Residue replacements in a minibinder against bacterial YedF

The target is YedF, a sulfurtransferase-like protein of bacterial selenium metabolism. The sequence used, which may be one domain of the protein, is: MNPTKDNKKAVVLVFKGKGMGITNAQELKEKLANTFLTLLSGSNTLPKAICFYTDGVHLICQGSPILDILKDLEEKGVTLIACKTCLDYFNILDKVEVGIVGGMPDIISALWQADLVIEV

The binder is a helical minibinder of 75 residues that starts as: GPPPPEEELSEEGRAYYRFLRRHPRRILALAAAAGAEGLSAEGVAERIYQEFRRRFGYESIDRRLFIEAIRRFLQ

The predicted pose of the binder on its target:
């Protein structure tokens, strides 16, 4: 295989919170995250991976308002990586509904292989 | 030996099992890509695990727990 023939930019998204941006307006954060990901999926502008740590791990668990779009992205081949330490801390490992439970080495690898990292 | 019942999987193992259950066609495609056709259940699970690691580069996935989850998924 010749990796130089794959000129796609490797974009990695990071969610550190329960949505997009930094604000106390939780419903706005959720609405924007859903809009952002939906538009990316609809335009076929797909990140290589999305990493979730700290409060972001709630987004891949039962009750998250963005589970449907995250499942759609995973079906399209986007790798969704959730921090095991964070899931354990919040005692929500058994509530994961999308993505794969990974470790910090997996998140570091995704970030280091990225051409562009976007903290959402 | 036989794969453990789901309730005897660790929380991490159950998370792996639920992931596999969400993507049955993708996991079967991984088995086909790994050349697992005709192998024992243990051999198939090992091949799926190795192909999964190869494609996604996951270093922190516990091999034993993931293989236990795959064996349960294939049952």

The site on YedF centres on a strand comprising Ile100, Val101 and Gly102. Leading into it are Leu93, Asp94 and a loop from Val96 to Gly99; following it are Gly103 and a helix bearing Pro105, Asp106 and Ser109. Target Glu74, Thr79 and Lys84 also line the site. The starting binder meets this surface mainly with its first helix and the loop after its third helix. All structures and outcomes described here are computed, and none has been checked by experiment. Each trial is made from the running best and compared with it.

Trial 1 changes binder glutamate 12 to tyrosine, histidine 23 to arginine and serine 60 to phenylalanine. Predicted binding is reduced. In the starting design, Glu12 forms a salt bridge with target Lys84, His23 hydrogen-bonds to target Glu74, and Ser60 hydrogen-bonds to target Asp106. The variant cannot be placed reliably, so its contacts are unknown. Phenylalanine lacks the serine hydroxyl and may crowd the site, but any of the replacements could be responsible. The starting design is retained.

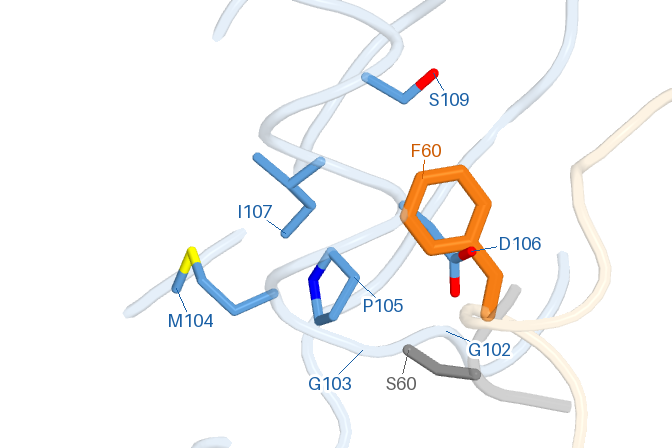
Serine 60 (gray) to phenylalanine (orange), laid onto the earlier design's pose, with target residues including Gly103, Pro105 and Asp106 in blue. Only one of the repeated predictions is pictured each time, with dashes for its possible hydrogen bonds; some don't hold up in repeat predictions, and the text doesn't count them.

Trial 2 changes binder glutamate 11 to alanine, arginine 18 to lysine and phenylalanine 56 to histidine. The modelled interaction gets stronger. Glu11 lies near target Asp88 and Asp94, so removing its charge plausibly relieves repulsion, and Ala11 rests against target Leu93 and Asp94. Where Arg18 bonds to the backbone of target Asp94, Lys18 bonds to that of Val96 and forms a salt bridge with Glu97. His56 makes no lasting contact, binder His23 loses its hydrogen bond, and binder Tyr58 loses some packing. Better charge matching may outweigh these losses. All three replacements are carried forward.

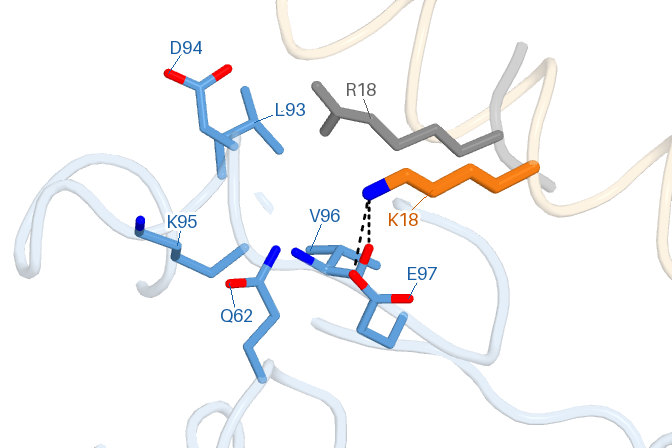
Arginine 18 to lysine, with target Asp94, Val96 and Glu97.

Trial 3 changes binder glutamate 12 to aspartate and alanine 15 to valine, both in the first helix. Predicted binding is essentially unchanged. The shorter Asp12 gives up the salt bridge to target Lys84, while Val15 extends its packing from target Val96 to Leu93 and Val101. Binder His23 and His56 also gain hydrogen bonds. The gains and losses may cancel, and the variant is not kept.

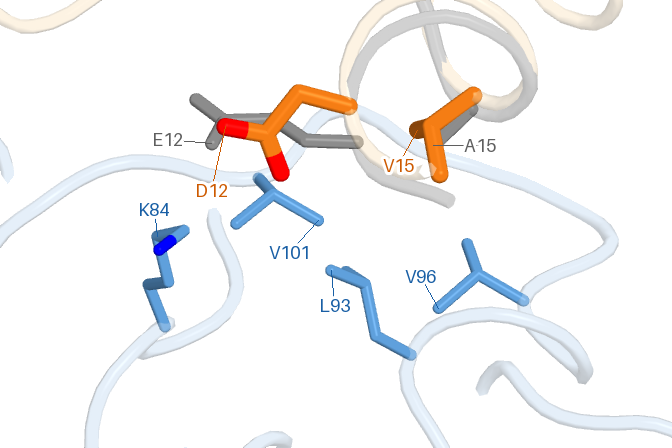
Alanine 15 to valine and glutamate 12 to aspartate, with target Lys84, Leu93, Val96 and Val101.

Trial 4 changes binder glutamate 12 to leucine and tyrosine 58 to tryptophan. The variant is expected to be a much stronger binder. Leu12 cannot form the salt bridge, but it still lies against target Lys84 and now reaches Val101, suggesting that this patch suits a nonpolar side chain. In the loop, Trp58 keeps the tyrosine's contact with target Ile100 but not Thr79, which now hydrogen-bonds to binder His56. The two contributions cannot be separated, and both replacements enter the running best.

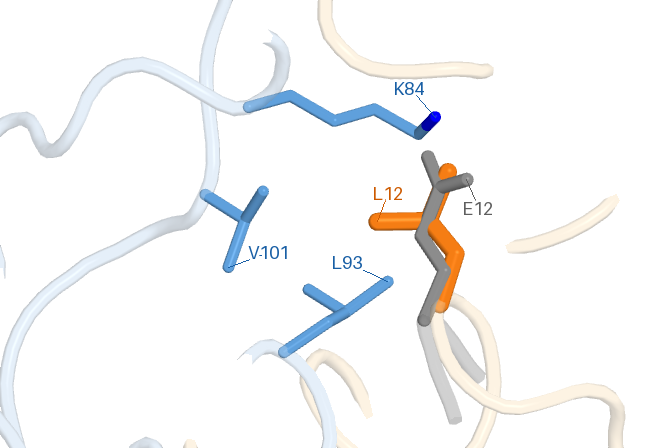
Glutamate 12 to leucine, with target Lys84, Leu93 and Val101.

Trial 5 changes binder isoleucine 61 to valine and isoleucine 70 to alanine. Predicted binding is improved. Ile61 sits against target Ile100, whereas the smaller Val61 only grazes it, and position 70 in the fourth helix has no persistent target contact in either form. Binder His56 gains packing against target Thr79. A small resettling of the loop is possible, but the contacts do not clearly explain the gain. Both replacements are kept.

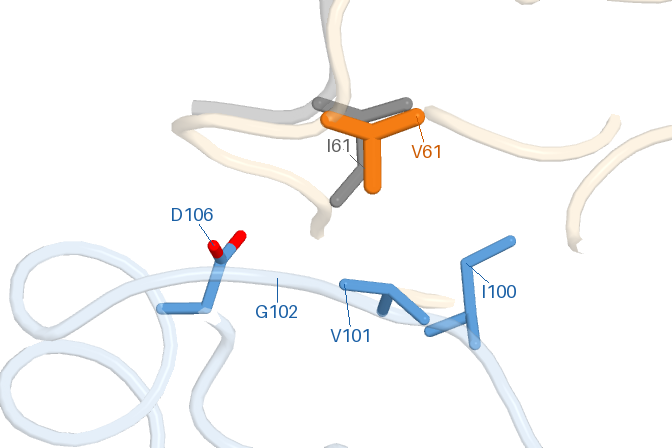
Isoleucine 61 to valine, with target Ile100, Val101 and Asp106.

Trial 6 changes binder phenylalanine 19 to methionine and arginine 22 to valine. The pair is predicted to be severely damaging. In the running best, Phe19 lies on target Ile100, while Arg22 forms a salt bridge with target Glu74, bonds to the backbone of Glu97 and Gly99, and leans on Val98. Valine can supply none of these polar interactions, and methionine lacks the flat ring. Either loss could matter, although the variant yields no dependable complex to inspect.

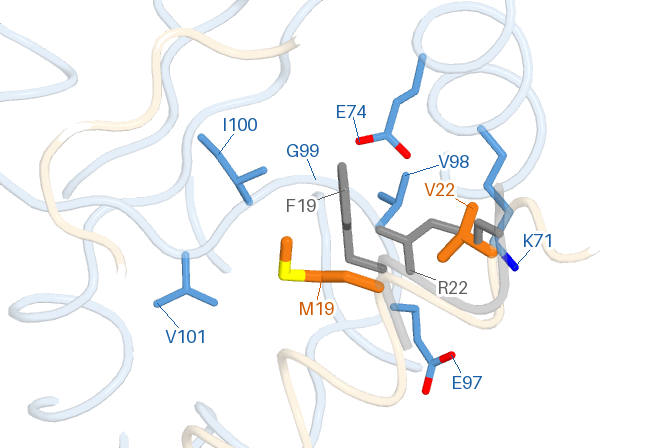
Arginine 22 to valine and phenylalanine 19 to methionine, with target Glu74, Glu97, Gly99 and Ile100.

Trial 7 changes binder leucine 20 to isoleucine and glutamine 50 to glutamate, in the first and third helices. The replacements are predicted to be tolerated. Neither position engages the target steadily before or after, which fits the lack of effect. The running best stays as it is.

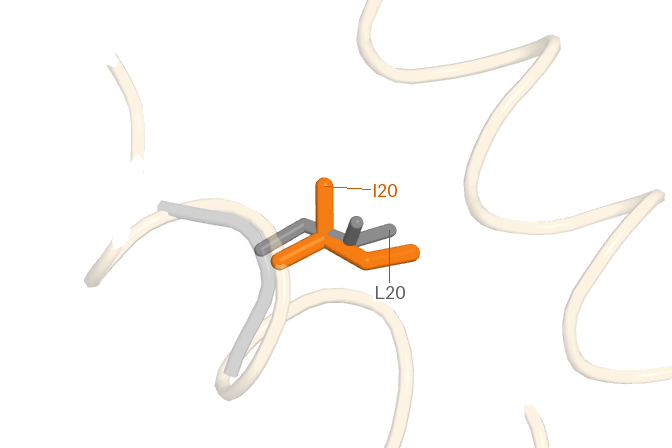
Leucine 20 to isoleucine, with no target residue near enough to draw.

Trial 8 changes binder phenylalanine 19 to valine and arginine 55 to histidine. The modelled interaction gets much weaker. Val19 still touches target Ile100, but binder Tyr16 no longer does, and the binder loop loses packing against target Pro105 and Asp106. Position 55 gives up only a glancing contact with target Gly77. The smaller side chain at position 19 is therefore the likelier cause, perhaps because the ring helps seat neighbouring parts of the interface.

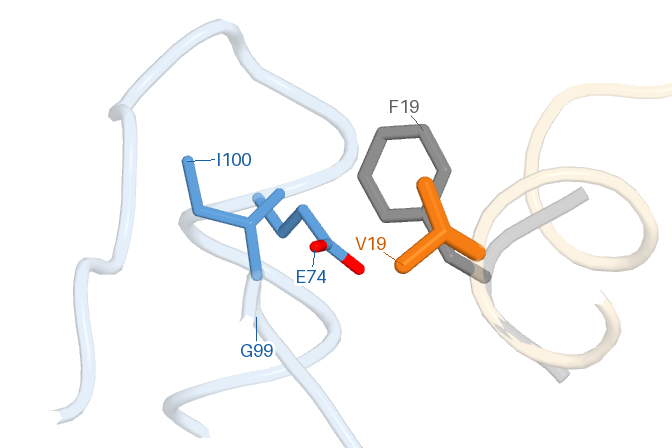
Phenylalanine 19 to valine, with target Glu74, Gly99 and Ile100.

Trial 9 changes binder isoleucine 27 to valine and isoleucine 48 to valine. Predicted binding stays about the same. These positions in the second and third helices make no sustained target contact, and the binder appears to accommodate the loss of a little bulk at each. Neither replacement is adopted.

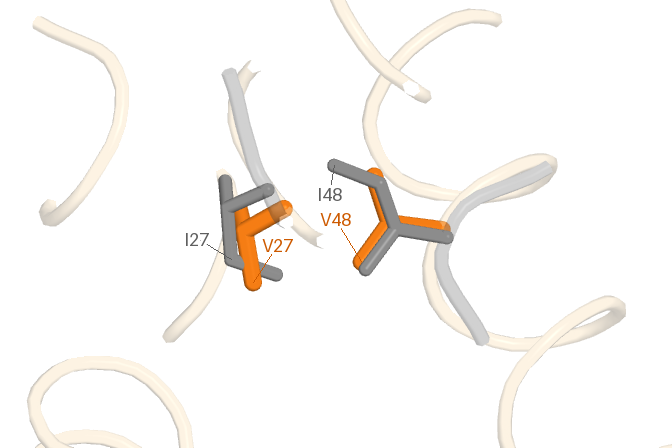
Isoleucine 27 to valine and isoleucine 48 to valine, with no target residue close enough to show.

Trial 10 changes binder histidine 23 to isoleucine and glutamate 59 to lysine. Predicted binding is greatly reduced. His23 rests against target Glu74, which Ile23 hardly reaches. Lys59 preserves the glutamate's packing with target Pro105 and Asp106 and its backbone hydrogen bond, and adds contact with Ser109. A branched hydrocarbon may suit the acidic Glu74 poorly, but other contacts are gained nearby, and the size of the decline is not explained.

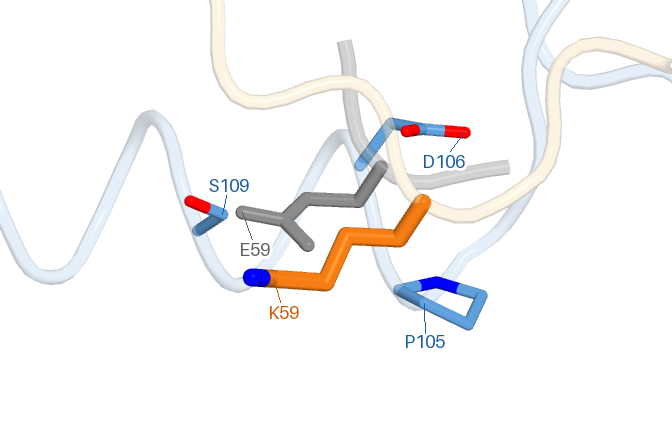
Glutamate 59 to lysine, with target Pro105, Asp106 and Ser109.

Trial 11 changes binder leucine 30 to valine, valine 44 to alanine and alanine 69 to isoleucine. The modelled interaction is about as strong as before. None of these helical positions holds a target contact. Along the first helix, Ala11 and Lys18 gain packing, while Leu12 leaves target Lys84 and Lys18 loses a bond to the backbone of target Asp94. These indirect shifts seem to balance, and the running best is retained.

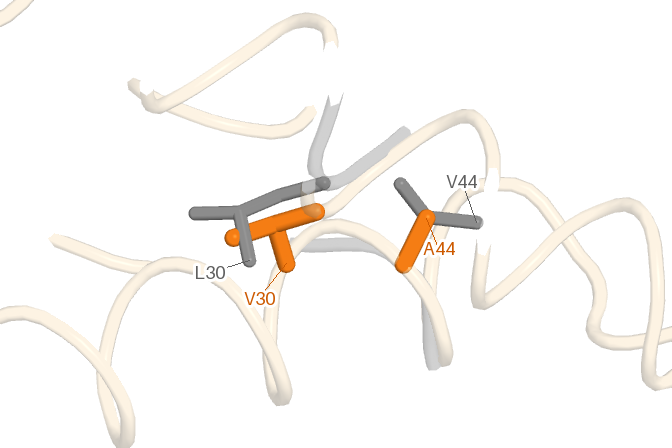
Leucine 30 to valine and valine 44 to alanine, with no target residue within drawing range.

Trial 12 changes binder glutamine 50 to glutamate, isoleucine 67 to valine and alanine 69 to isoleucine. A far weaker binder is expected. None of the original residues contacts the target steadily, and the variant has no reliable placement, so contacts offer no explanation. Because Glu50 and Ile69 each appear in a tolerated variant, suspicion falls on Val67 or on the combination, possibly acting through the binder's own fold.

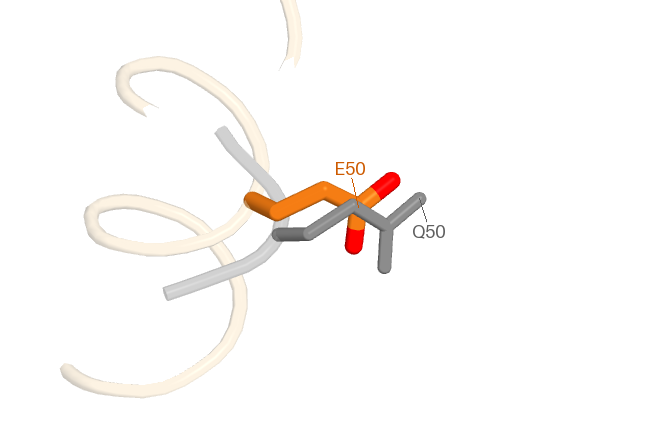
Glutamine 50 to glutamate, laid onto the earlier design's pose, with no target residue near enough to draw.

Trial 13 changes binder phenylalanine 19 to methionine, glycine 57 to tyrosine and glutamate 59 to methionine. Together they are predicted to be highly damaging. The binder shifts on the target. Met19 only brushes target Ile100, and binder Tyr16 and Trp58 leave that residue as Phe52, His56 and Met59 move onto it. Tyr57 makes marginal contact with target Lys48, and binder Ser60 loses its bond to target Gly103. The arrangement around Ile100 seems to matter more than simply covering it, though no single replacement can be blamed.

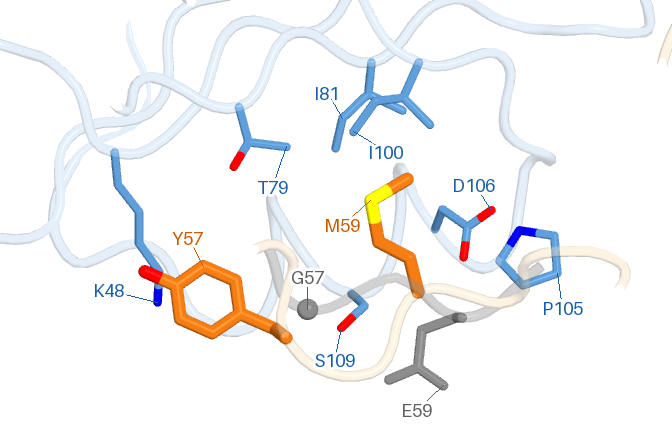
Glutamate 59 to methionine and glycine 57 to tyrosine, with target Lys48, Ile81, Ile100 and Asp106.

Trial 14 changes binder leucine 12 to phenylalanine and serine 60 to threonine. Predicted binding is sharply reduced. In the running best, Leu12 fits among target Lys84, Leu93 and Val101, and Ser60 hydrogen-bonds to target Asp106 and the Gly103 backbone. Both new side chains are bulkier, so crowding is plausible at either position even though threonine keeps a hydroxyl. The variant's placement is too uncertain to confirm this.

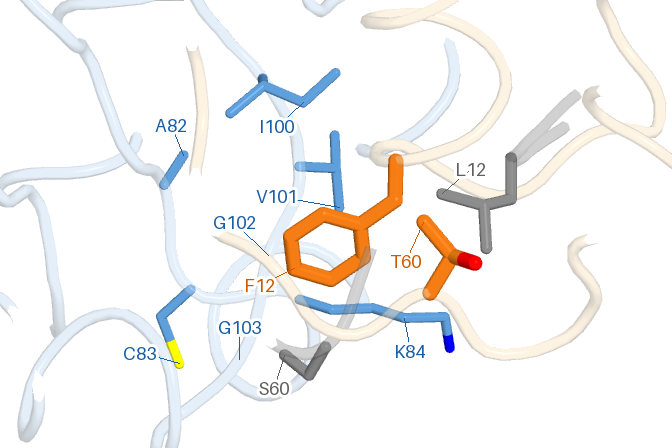
Leucine 12 to phenylalanine and serine 60 to threonine, laid onto the earlier design's pose, with target Lys84, Val101 and Gly103.

Trial 15 changes binder glutamate 7 to serine, alanine 41 to leucine and glutamate 59 to glutamine. The set is predicted to be tolerated. Positions 7 and 41 have no regular contact with YedF. Gln59 keeps the packing with target Pro105 and Asp106, adds Ser109, and still bonds to Asp106 through its own backbone, so the negative charge appears dispensable. The variant is not carried forward.

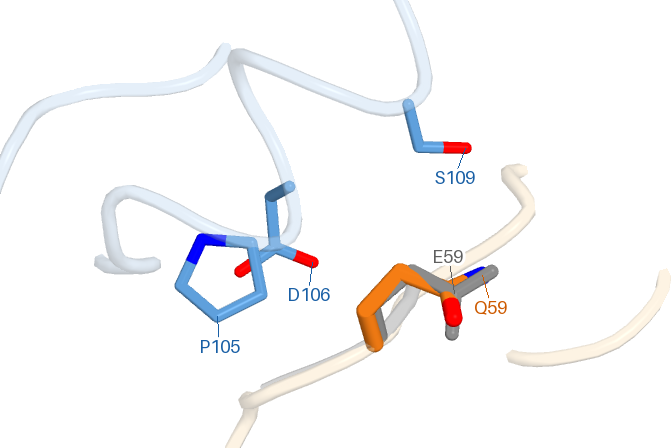
Glutamate 59 to glutamine, with target Pro105, Asp106 and Ser109.

Trial 16 changes binder histidine 56 to tyrosine, glutamate 59 to alanine and serine 60 to lysine. The modelled interaction becomes far weaker. No trustworthy complex emerges, so only the old contacts offer clues. Tyrosine may not reproduce the hydrogen bond from His56 to target Thr79, alanine offers less surface to target Pro105, and lysine may be too long for the position Ser60 occupies beside target Gly103.

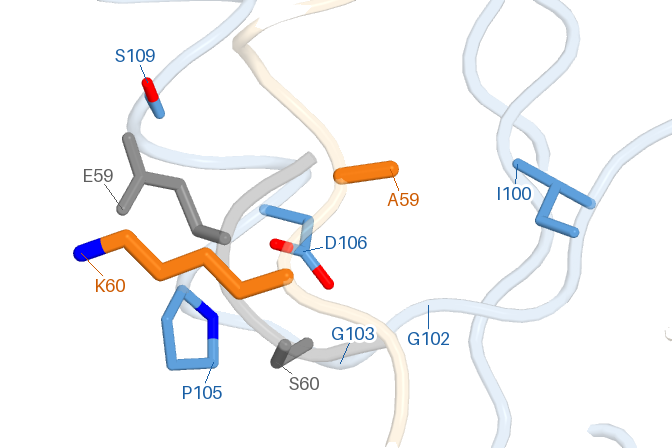
Serine 60 to lysine and glutamate 59 to alanine, with target Gly103, Pro105 and Asp106.

Trial 17 changes binder histidine 23 to methionine and serine 60 to tyrosine. The result is expected to be a much weaker binder. Met23 maintains contact with target Glu74. Tyr60 keeps its backbone bond to target Asp106 but loses the serine's side-chain bonds to Gly103 and Asp106, and neighbouring binder Glu59 loses its packing. This points to position 60, where a small hydroxyl-bearing side chain probably holds the loop close to the target.

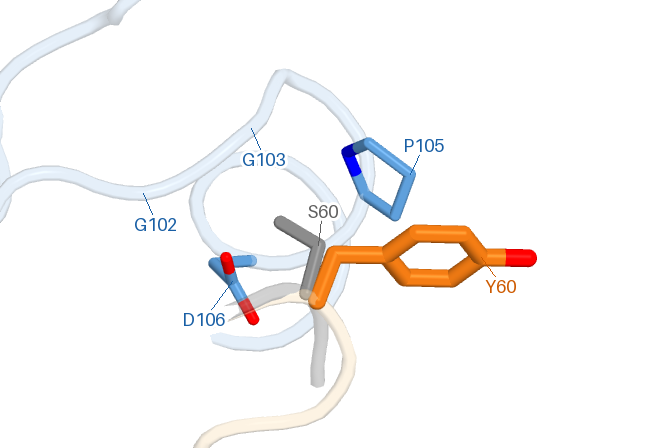
Serine 60 to tyrosine, with target Gly102, Gly103, Pro105 and Asp106.

Trial 18 changes binder alanine 11 to serine and glutamate 59 to glutamine. Predicted binding is effectively unchanged. Ser11 stays against target Leu93 and adds a hydrogen bond to Asp94, while Gln59 again preserves the glutamate's contacts and reaches target Ser109. The added bond brings no evident benefit, perhaps because it competes with water, and the variant is not kept.

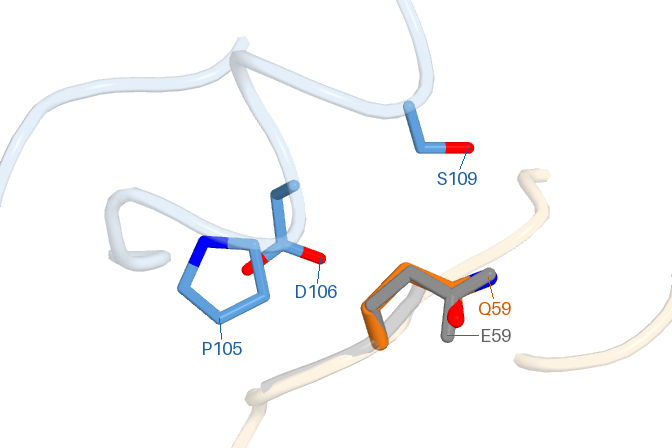
Glutamate 59 to glutamine, beside target Pro105, Asp106 and Ser109.

The overall best is the design from trial 5, which carries Ala11, Leu12, Lys18, His56, Trp58, Val61 and Ala70. Its interface is predicted with confidence, and it is expected to be a much stronger binder than the starting design. Its sequence is: GPPPPEEELSALGRAYYKFLRRHPRRILALAAAAGAEGLSAEGVAERIYQEFRRRHGWESVDRRLFIEAARRFLQ

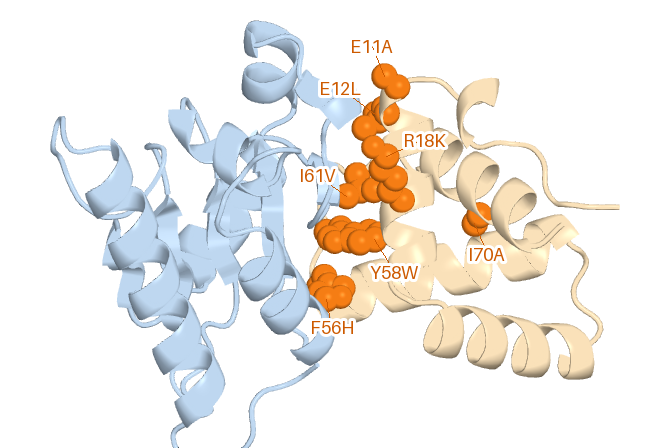
The whole final complex, with the target in pale blue, the binder in pale orange and the side chains that differ from the start as orange spheres.

The predictions favor a binder that combines nonpolar packing on the central YedF strand with hydrogen bonds on either side of it. Aromatic side chains at binder positions 16, 19 and 58 gather around target Ile100, and leucine at position 12 covers target Lys84, Leu93 and Val101. Along the acidic edge, the favored binder residues are a small neutral one at position 11, lysine at 18 facing target Glu97, and arginine at 22 linking target Glu74 to the backbone of Glu97 and Gly99. Binder His23 and His56 meet target Glu74 and Thr79, respectively. On the other side, binder Ser60 bonds to target Gly103 and Asp106, supported by either glutamate or glutamine at position 59.

The predictions disfavor variants that enlarge binder Ser60, even to threonine, or remove the ring of Phe19. With less evidence, they also argue against an acid at binder position 11, an aromatic at 12, and replacing Arg22, His23 or Ile67. Because every trial combines replacements, each of these preferences is an inference. Modest changes away from the interface are mostly predicted to be tolerated, but a lack of target contact does not guarantee it.